The starting design was a 124-residue nanobody directed at a DUF5374 domain-containing protein from Mannheimia. Every structure and binding effect described here was computed, and none was measured.

Target sequence, possibly one domain of the protein: MLGNLGANRHLLLGTIQAVMILENQLALKLAGLDCESSITQNQIRYQIQCPGNRLTIRFPLGKIELNND

Starting nanobody: EVQLVESGGGLVQPGGSLRLSCAASGRIDGIGLIGWYRQAPGKGRELVAGIFTFSGKLGYADSVKGRFTISRDNAKNTLYLQMNSLRPEDTAVYYCAFLRVGFVIIGEDEYAYWGQGTLVTVSS

The predicted pose of the binder on its target:
């Protein structure tokens, strides 16, 4: 129980930051700028890939994706 | 399954206005982007305006800032794009889209729902 709560909490916090980073990358795209390749936030390294109309954010405990194909 | 249907496109003179509507036939929920894209002849599809559903923030391409306004009526399940001060370079097929973020570790797939498009022609 407590281990599952700890793991879910860590994944949730990392995922919330990933979503905020994703929104910021879309805002850069709206401004005509290239997306960043990596961002470290709260000691978590996020790797960002945005070829064409795709956006993928990878971090140690997860991955989120947006695909507008 | 969500279906998106755009309306409100047409022929308009430079400086004119149009209001596009996008009616959804299903529930739009989840984290992602609800927005308008456009595709001019011979060009790629580009994001024009969006509502970022996690933060609630609005975003606009620099080329349309101050002229276009995105809004959403959740009760009517409808997204709008008010386009003012239209220019010939705004000529394009406009698509509404719901792009849902996928969360791979918990098995929630990303989805892209696209409308069929509505043509906007700005010509004197």

Residues are numbered sequentially along each chain, without an antibody scheme. The nanobody sat across a target helix and strand. Along the helix, its Ile31 in CDR1 met Val19, Phe52 in CDR2 lay against Glu23 and Leu26, and Phe54 covered Val19 and Met20, while Phe54 and Ser55 hydrogen-bonded to Glu23. CDR3 ran beside the strand, with the binder's Gly102 and Val104 pairing backbone to backbone with Glu65 and Lys63, and its Val101 and Phe103 bridging strand and helix. The binder's framework reached the target's Leu30 and Asn68.

Each design was made from, and compared with, the best so far, called the reference. At first this was the starting nanobody.

Val101Ser in CDR3 was predicted to be very harmful. The valine had nestled against the target's Leu22 and Ile64, and with serine no reliable binding arrangement emerged. A small polar side chain probably left this hydrophobic patch poorly covered.

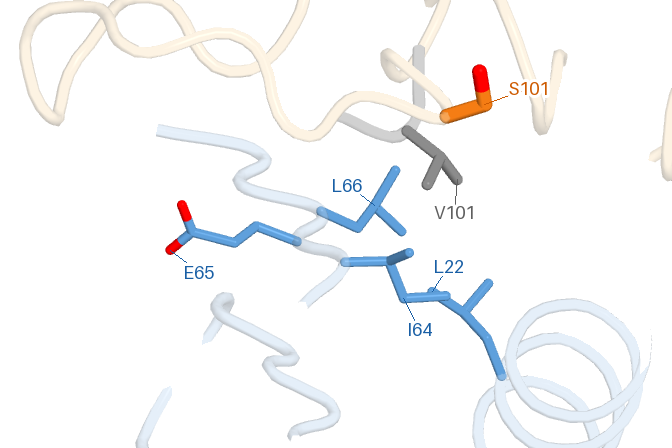
Val101Ser laid onto the earlier design's pose near target Leu22 and Ile64, with the old side chain gray, the new one orange and target residues blue. Throughout, dashed lines are the polar contacts of just the one model drawn; only those that persist from model to model count as bonds in the text.

Phe103Trp, also in CDR3, was predicted to be harmful. Phenylalanine had touched the target's Thr15, Val19 and Ile64, whereas the tryptophan design could not be placed with confidence. The larger ring may have fitted poorly between helix and strand.

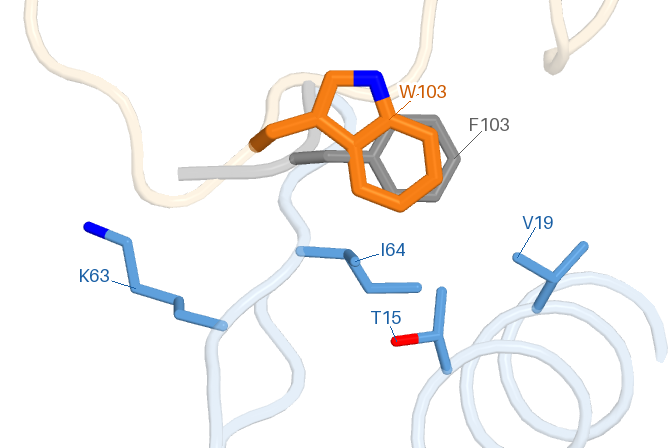
Phe103Trp with target Thr15, Val19, Lys63 and Ile64.

The prediction for Ile105Leu was harmless, with no real gain. This CDR3 isoleucine had only grazed the target's Leu11 and residues 61 to 63. Leucine settled against Leu11, and the binder's Ala112 picked up the target's Asn68, but these peripheral contacts seemed to add little. The reference stayed as it was.

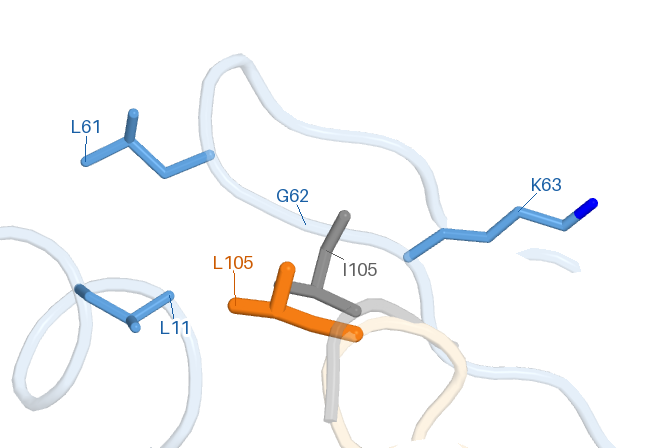
Ile105Leu beside target Leu11, Leu61, Gly62 and Lys63.

In CDR2, Ser55His came out as harmful in the prediction. Serine had hydrogen-bonded to the target's Glu23 through both backbone and side chain; histidine left the pose uncertain. A compact hydroxyl can bond to a carboxylate close to the main chain, a geometry that a bulky ring probably could not reproduce.

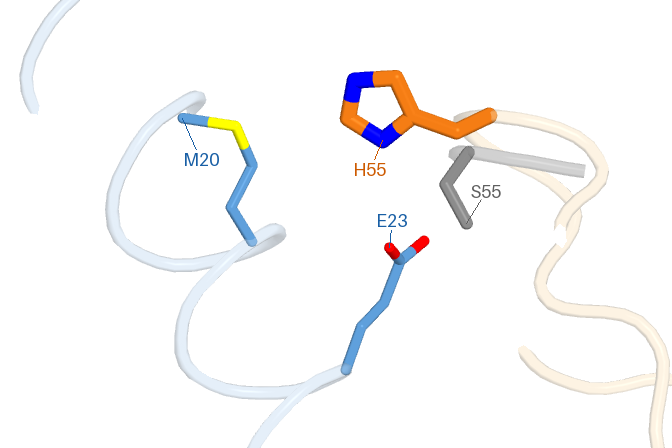
Ser55His near target Met20 and Glu23.

Val104Leu was predicted to be harmful. Besides its backbone pairing with the target's Lys63, this CDR3 valine had rested against Lys63 and Glu65. The leucine design had no dependable pose to inspect. Its extra hydrophobic bulk may have sat badly among these charged neighbours.

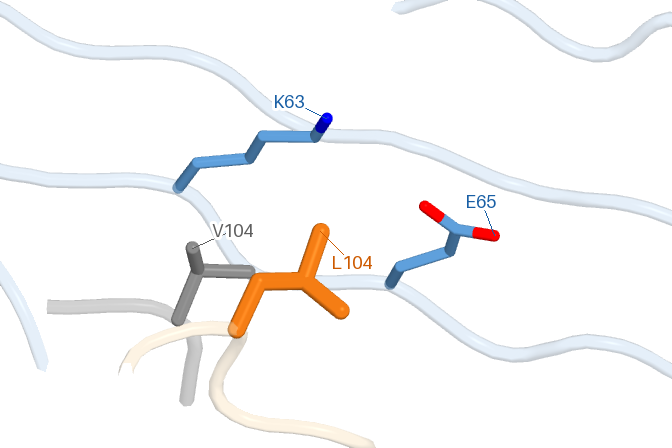
Val104Leu with target Lys63 and Glu65.

A harmful effect was predicted for Phe54Met in CDR2. Methionine kept the contacts with the target's Val19 and Met20 and the backbone hydrogen bond to Glu23, so the contacts alone did not explain the decline. Perhaps a rigid, flat ring covered the helix better than a flexible chain.

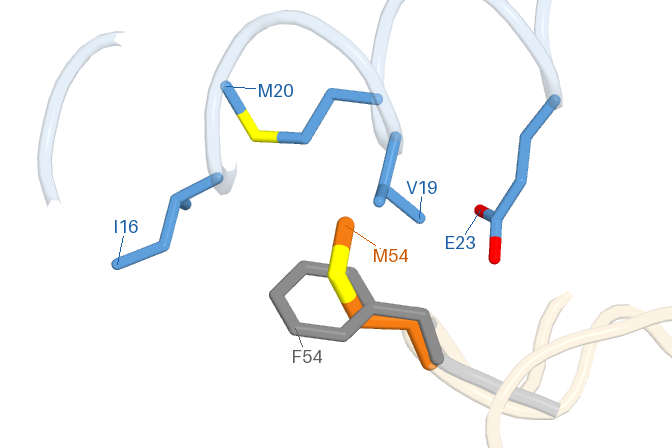
Phe54Met against target Ile16, Val19, Met20 and Glu23.

Glu110Ser in CDR3 was predicted to be helpful. Glutamate had touched the target's Glu65 and Asn67, bringing two negative charges close together. Serine still met Glu65, and relief of that repulsion was the likely benefit. Contacts around the target's Asn68 shifted too: the binder's Ala112 reached it, Trp114 bonded to its backbone, and Tyr37 lost its hydrogen bond. This design became the reference.

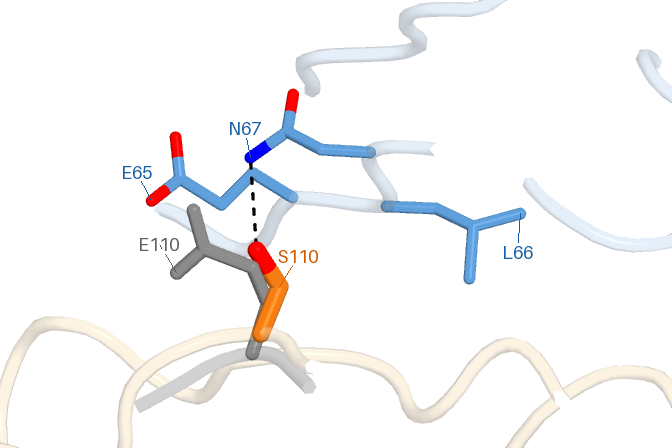
Glu110Ser beside target Glu65, Leu66 and Asn67.

For Leu99Arg, the predicted effect was helpful. This CDR3 leucine had lain against the target's Leu66 and Asn68. Arginine kept the Leu66 contact and added a hydrogen bond to the backbone of the target's Asn53, although the binder's Trp114 no longer rested on Asn68. Arginine probably suited the spot because its hydrocarbon stem could cover a leucine while its polar tip reached a loop. The new reference carried both Arg99 and Ser110.

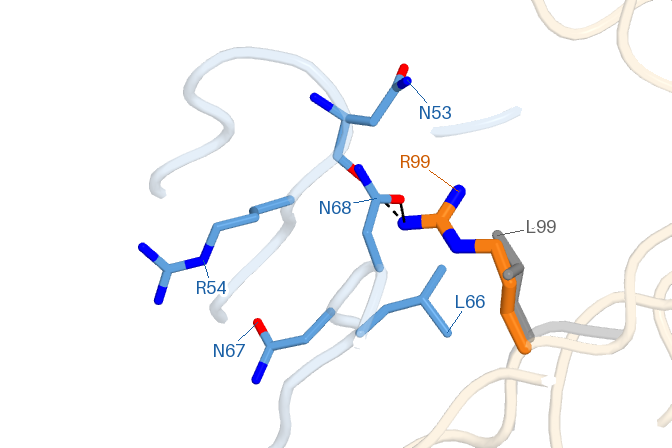
Leu99Arg among target Asn53, Arg54, Leu66, Asn67 and Asn68.

Gly102Ser/Phe103Ile/Ser110Glu, all in CDR3, was predicted to be very harmful. Ser102 preserved the pairing with the target's Glu65 and added a bond to its backbone, but Ile103 held only Thr15 and Ile64, losing Val19. The restored Glu110 made no stable contact, where serine had by then been touching Glu65 and bonding to Asn67. The binder's Val104 also lost Glu65, while Ile105 gained Leu11. Poorer helix coverage and the returning negative charge were both plausible causes, but their shares could not be separated.

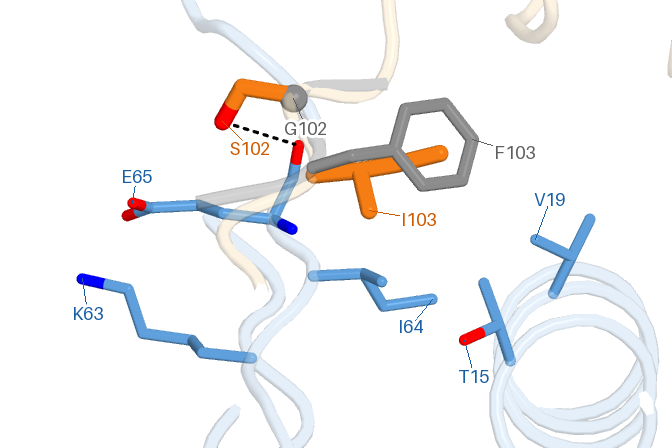
Phe103Ile and Gly102Ser with target Thr15, Val19, Lys63, Ile64 and Glu65.

On its own, Ser55Asn was predicted to be strongly harmful. Asparagine still hydrogen-bonded to the target's Glu23, but the backbone bond from position 55 disappeared. The binder's neighbouring Phe54 lost its own bond to Glu23 and its contacts with Ile16 and Met20. Together with the histidine result, this suggested that a side chain larger than serine unseated this part of CDR2, even when it could donate a hydrogen bond.

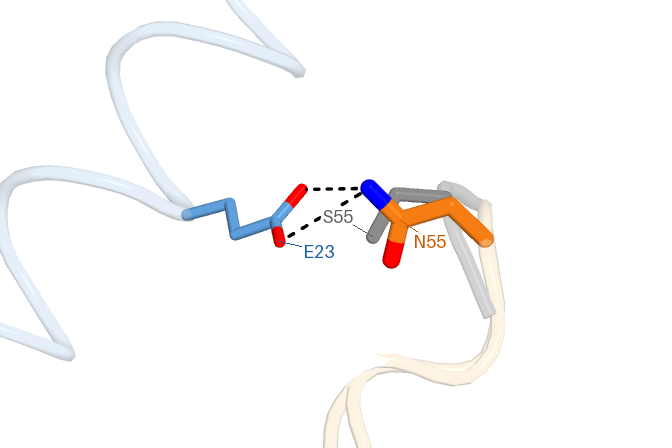
Ser55Asn facing target Glu23.

Phe54Val/Arg99Pro/Phe103Ile drew a very harmful prediction. No trustworthy pose remained. In the reference, the two phenylalanines had covered the target's helix from Thr15 to Met20, and Arg99 had linked its Leu66 and Asn53. The replacements shrank both hydrophobic groups, removed a polar tip and put a backbone-restricting proline into CDR3; any of these could have contributed.

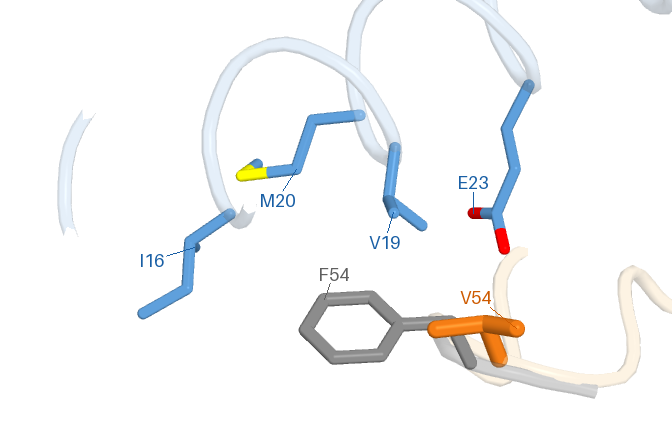
Phe54Val near target Ile16, Val19, Met20 and Glu23.

Val104Asp was predicted to be harmless, about level with the reference, and was not carried forward. Aspartate retained the backbone pairing and side-chain contact with the target's Lys63, added a bond to that residue's backbone, and let go of Glu65. The binder's Ile105 shifted from Gly62 to Leu11. Since aspartate was tolerated and leucine was not, backbone pairing and a short side chain appeared to matter more here than hydrophobicity.

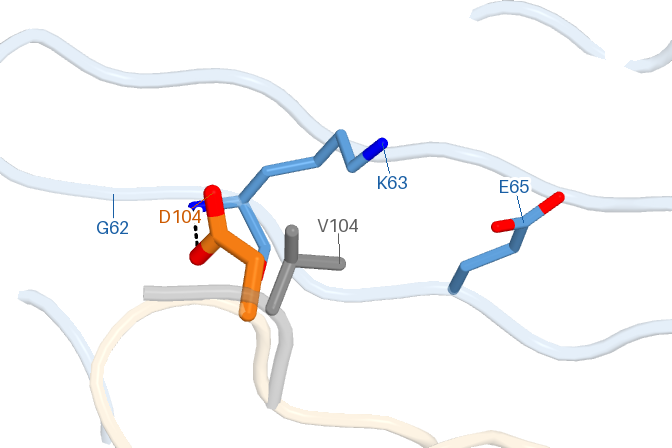
Val104Asp beside target Gly62, Lys63 and Glu65.

With Val101Ile, the predicted effect was harmless, and the reference was unchanged. Isoleucine met the target's Leu22 and Ile64 just as valine had. Set beside the serine result, this suggested that the site needed a hydrophobic side chain and had room for one more carbon without rewarding it.

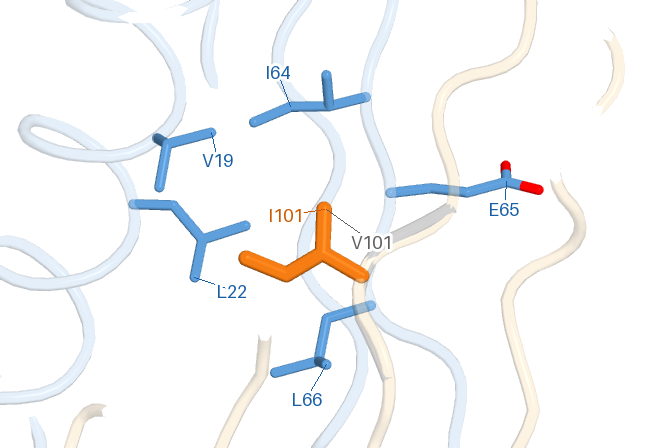
Val101Ile among target Val19, Leu22, Ile64, Glu65 and Leu66.

Phe52Thr/Phe54Val/Ser110Asn was predicted to be severely harmful. The design could not be positioned reliably. Both CDR2 rings, which had spanned the target's helix from Ile16 to Leu26, gave way to short side chains, and the serine beside the target's Glu65 and Asn67 grew larger. Lost helix coverage was a reasonable suspect, though no single replacement could be blamed.

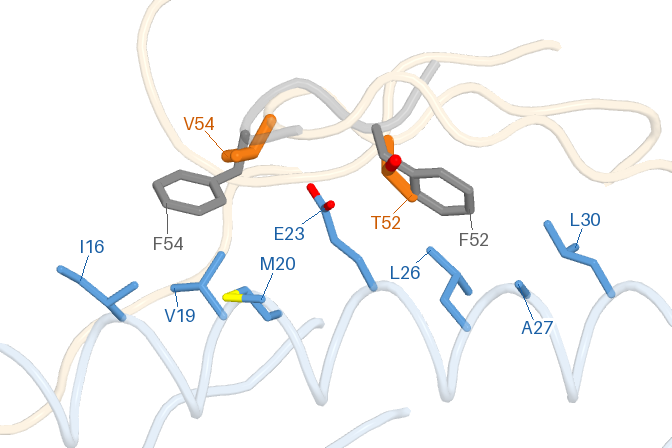
Phe54Val and Phe52Thr along target Ile16, Val19, Met20, Glu23, Leu26 and Leu30.

The prediction for Phe52Tyr/Gly102Asp/Phe103Met was very harmful. Again the binding arrangement was unresolved. Tyrosine added a hydroxyl to the ring that had met the target's Glu23 and Leu26, aspartate brought negative charge to the position paired with Glu65, and methionine replaced the ring between Val19 and Ile64. Crowding, repulsion and looser packing were all possible.

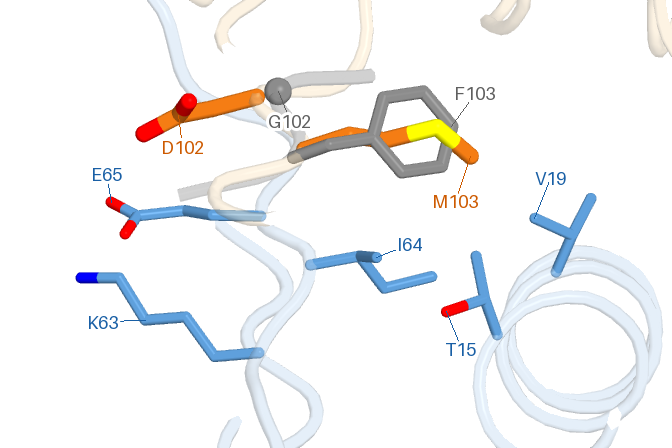
Phe103Met and Gly102Asp with target Thr15, Val19, Lys63, Ile64 and Glu65.

Phe52Asn was by itself predicted to be very harmful. Phenylalanine had lain across the target's Leu26 and Glu23, and the asparagine design found no convincing pose. A small amide probably could not replace the ring's broad nonpolar surface, which implied that this CDR2 position was an important anchor.

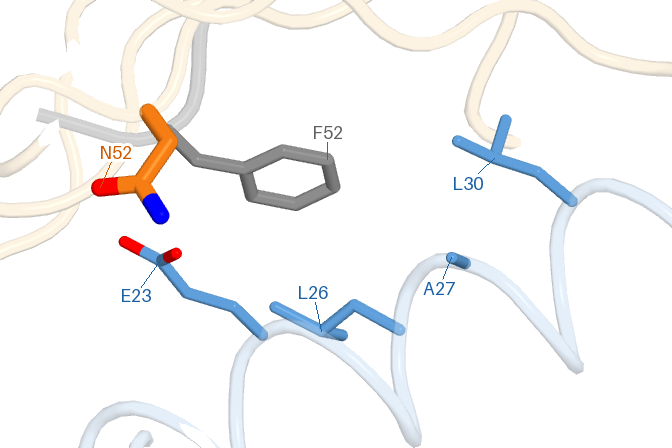
Phe52Asn laid onto the earlier design's pose near target Glu23, Leu26, Ala27 and Leu30.

Val104Asp/Ile105Val/Ala112Ser, all in CDR3, was predicted to be helpful. Asp104 kept its pairing and contact with the target's Lys63 while releasing Glu65, and Val105 touched Leu11 where isoleucine had touched Gly62. Ala112 had only brushed the target's residues 67 to 69, whereas serine hydrogen-bonded to the backbone of Asn67. The binder's Ser110 also gained a bond to the backbone of Glu65. Val104Asp alone had made little difference, so the benefit probably involved one or both of the other replacements, or the combination. All three were kept.

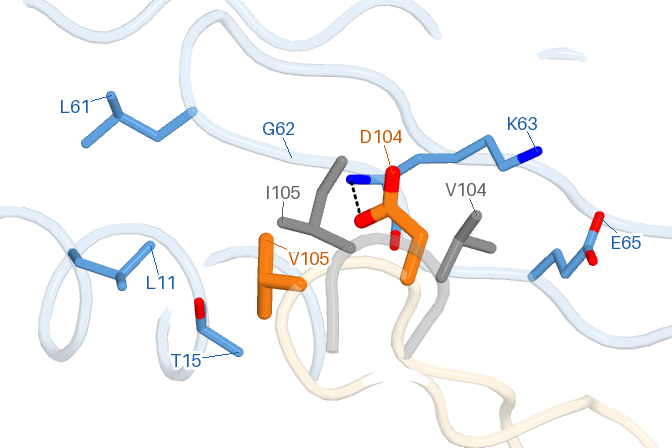
Val104Asp and Ile105Val near target Leu11, Thr15, Leu61, Gly62, Lys63 and Glu65.

That design was the best overall. It carried Leu99Arg/Val104Asp/Ile105Val/Glu110Ser/Ala112Ser, all in CDR3, had a confidently modelled interface, and was predicted to bind far better than the starting nanobody.

Final sequence: EVQLVESGGGLVQPGGSLRLSCAASGRIDGIGLIGWYRQAPGKGRELVAGIFTFSGKLGYADSVKGRFTISRDNAKNTLYLQMNSLRPEDTAVYYCAFRRVGFDVIGEDSYSYWGQGTLVTVSS

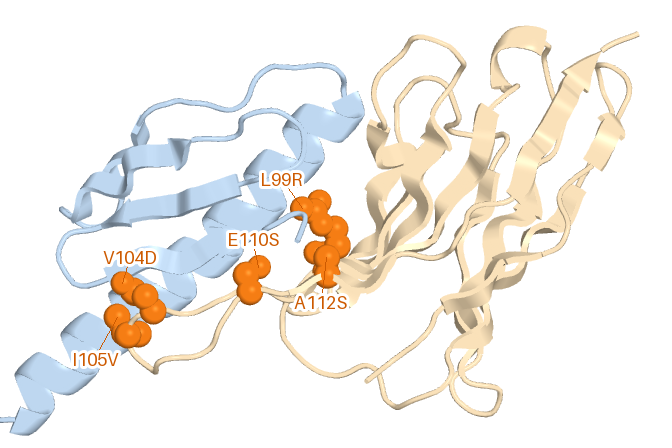
The whole final complex, with the target pale blue, the binder pale orange and the side chains that differ from the start as orange spheres.

Against the target's helix, the predictions favored keeping the binder's phenylalanines at 52, 54 and 103, and serine at 55 to hold the target's Glu23. Binder position 101 needed a branched hydrophobic side chain, valine or isoleucine, against the target's Leu22 and Ile64. Along the strand, the favored designs preserved backbone pairing from the binder's Gly102 and a short residue at 104, valine or aspartate, while position 105 accepted several aliphatic side chains.

The room for predicted improvement lay mainly around the target's Glu65 to Asn68 and nearby Asn53. There the predictions favored arginine at binder position 99, serine at 110 and, with the caveat that it was never tried alone, serine at 112, all hydrogen-bonding to the target's backbone in the final model. They argued against glutamate at 110 beside the target's Glu65, small polar residues at 52 or 101, methionine at 54, and bulkier side chains at 55, 103 or 104.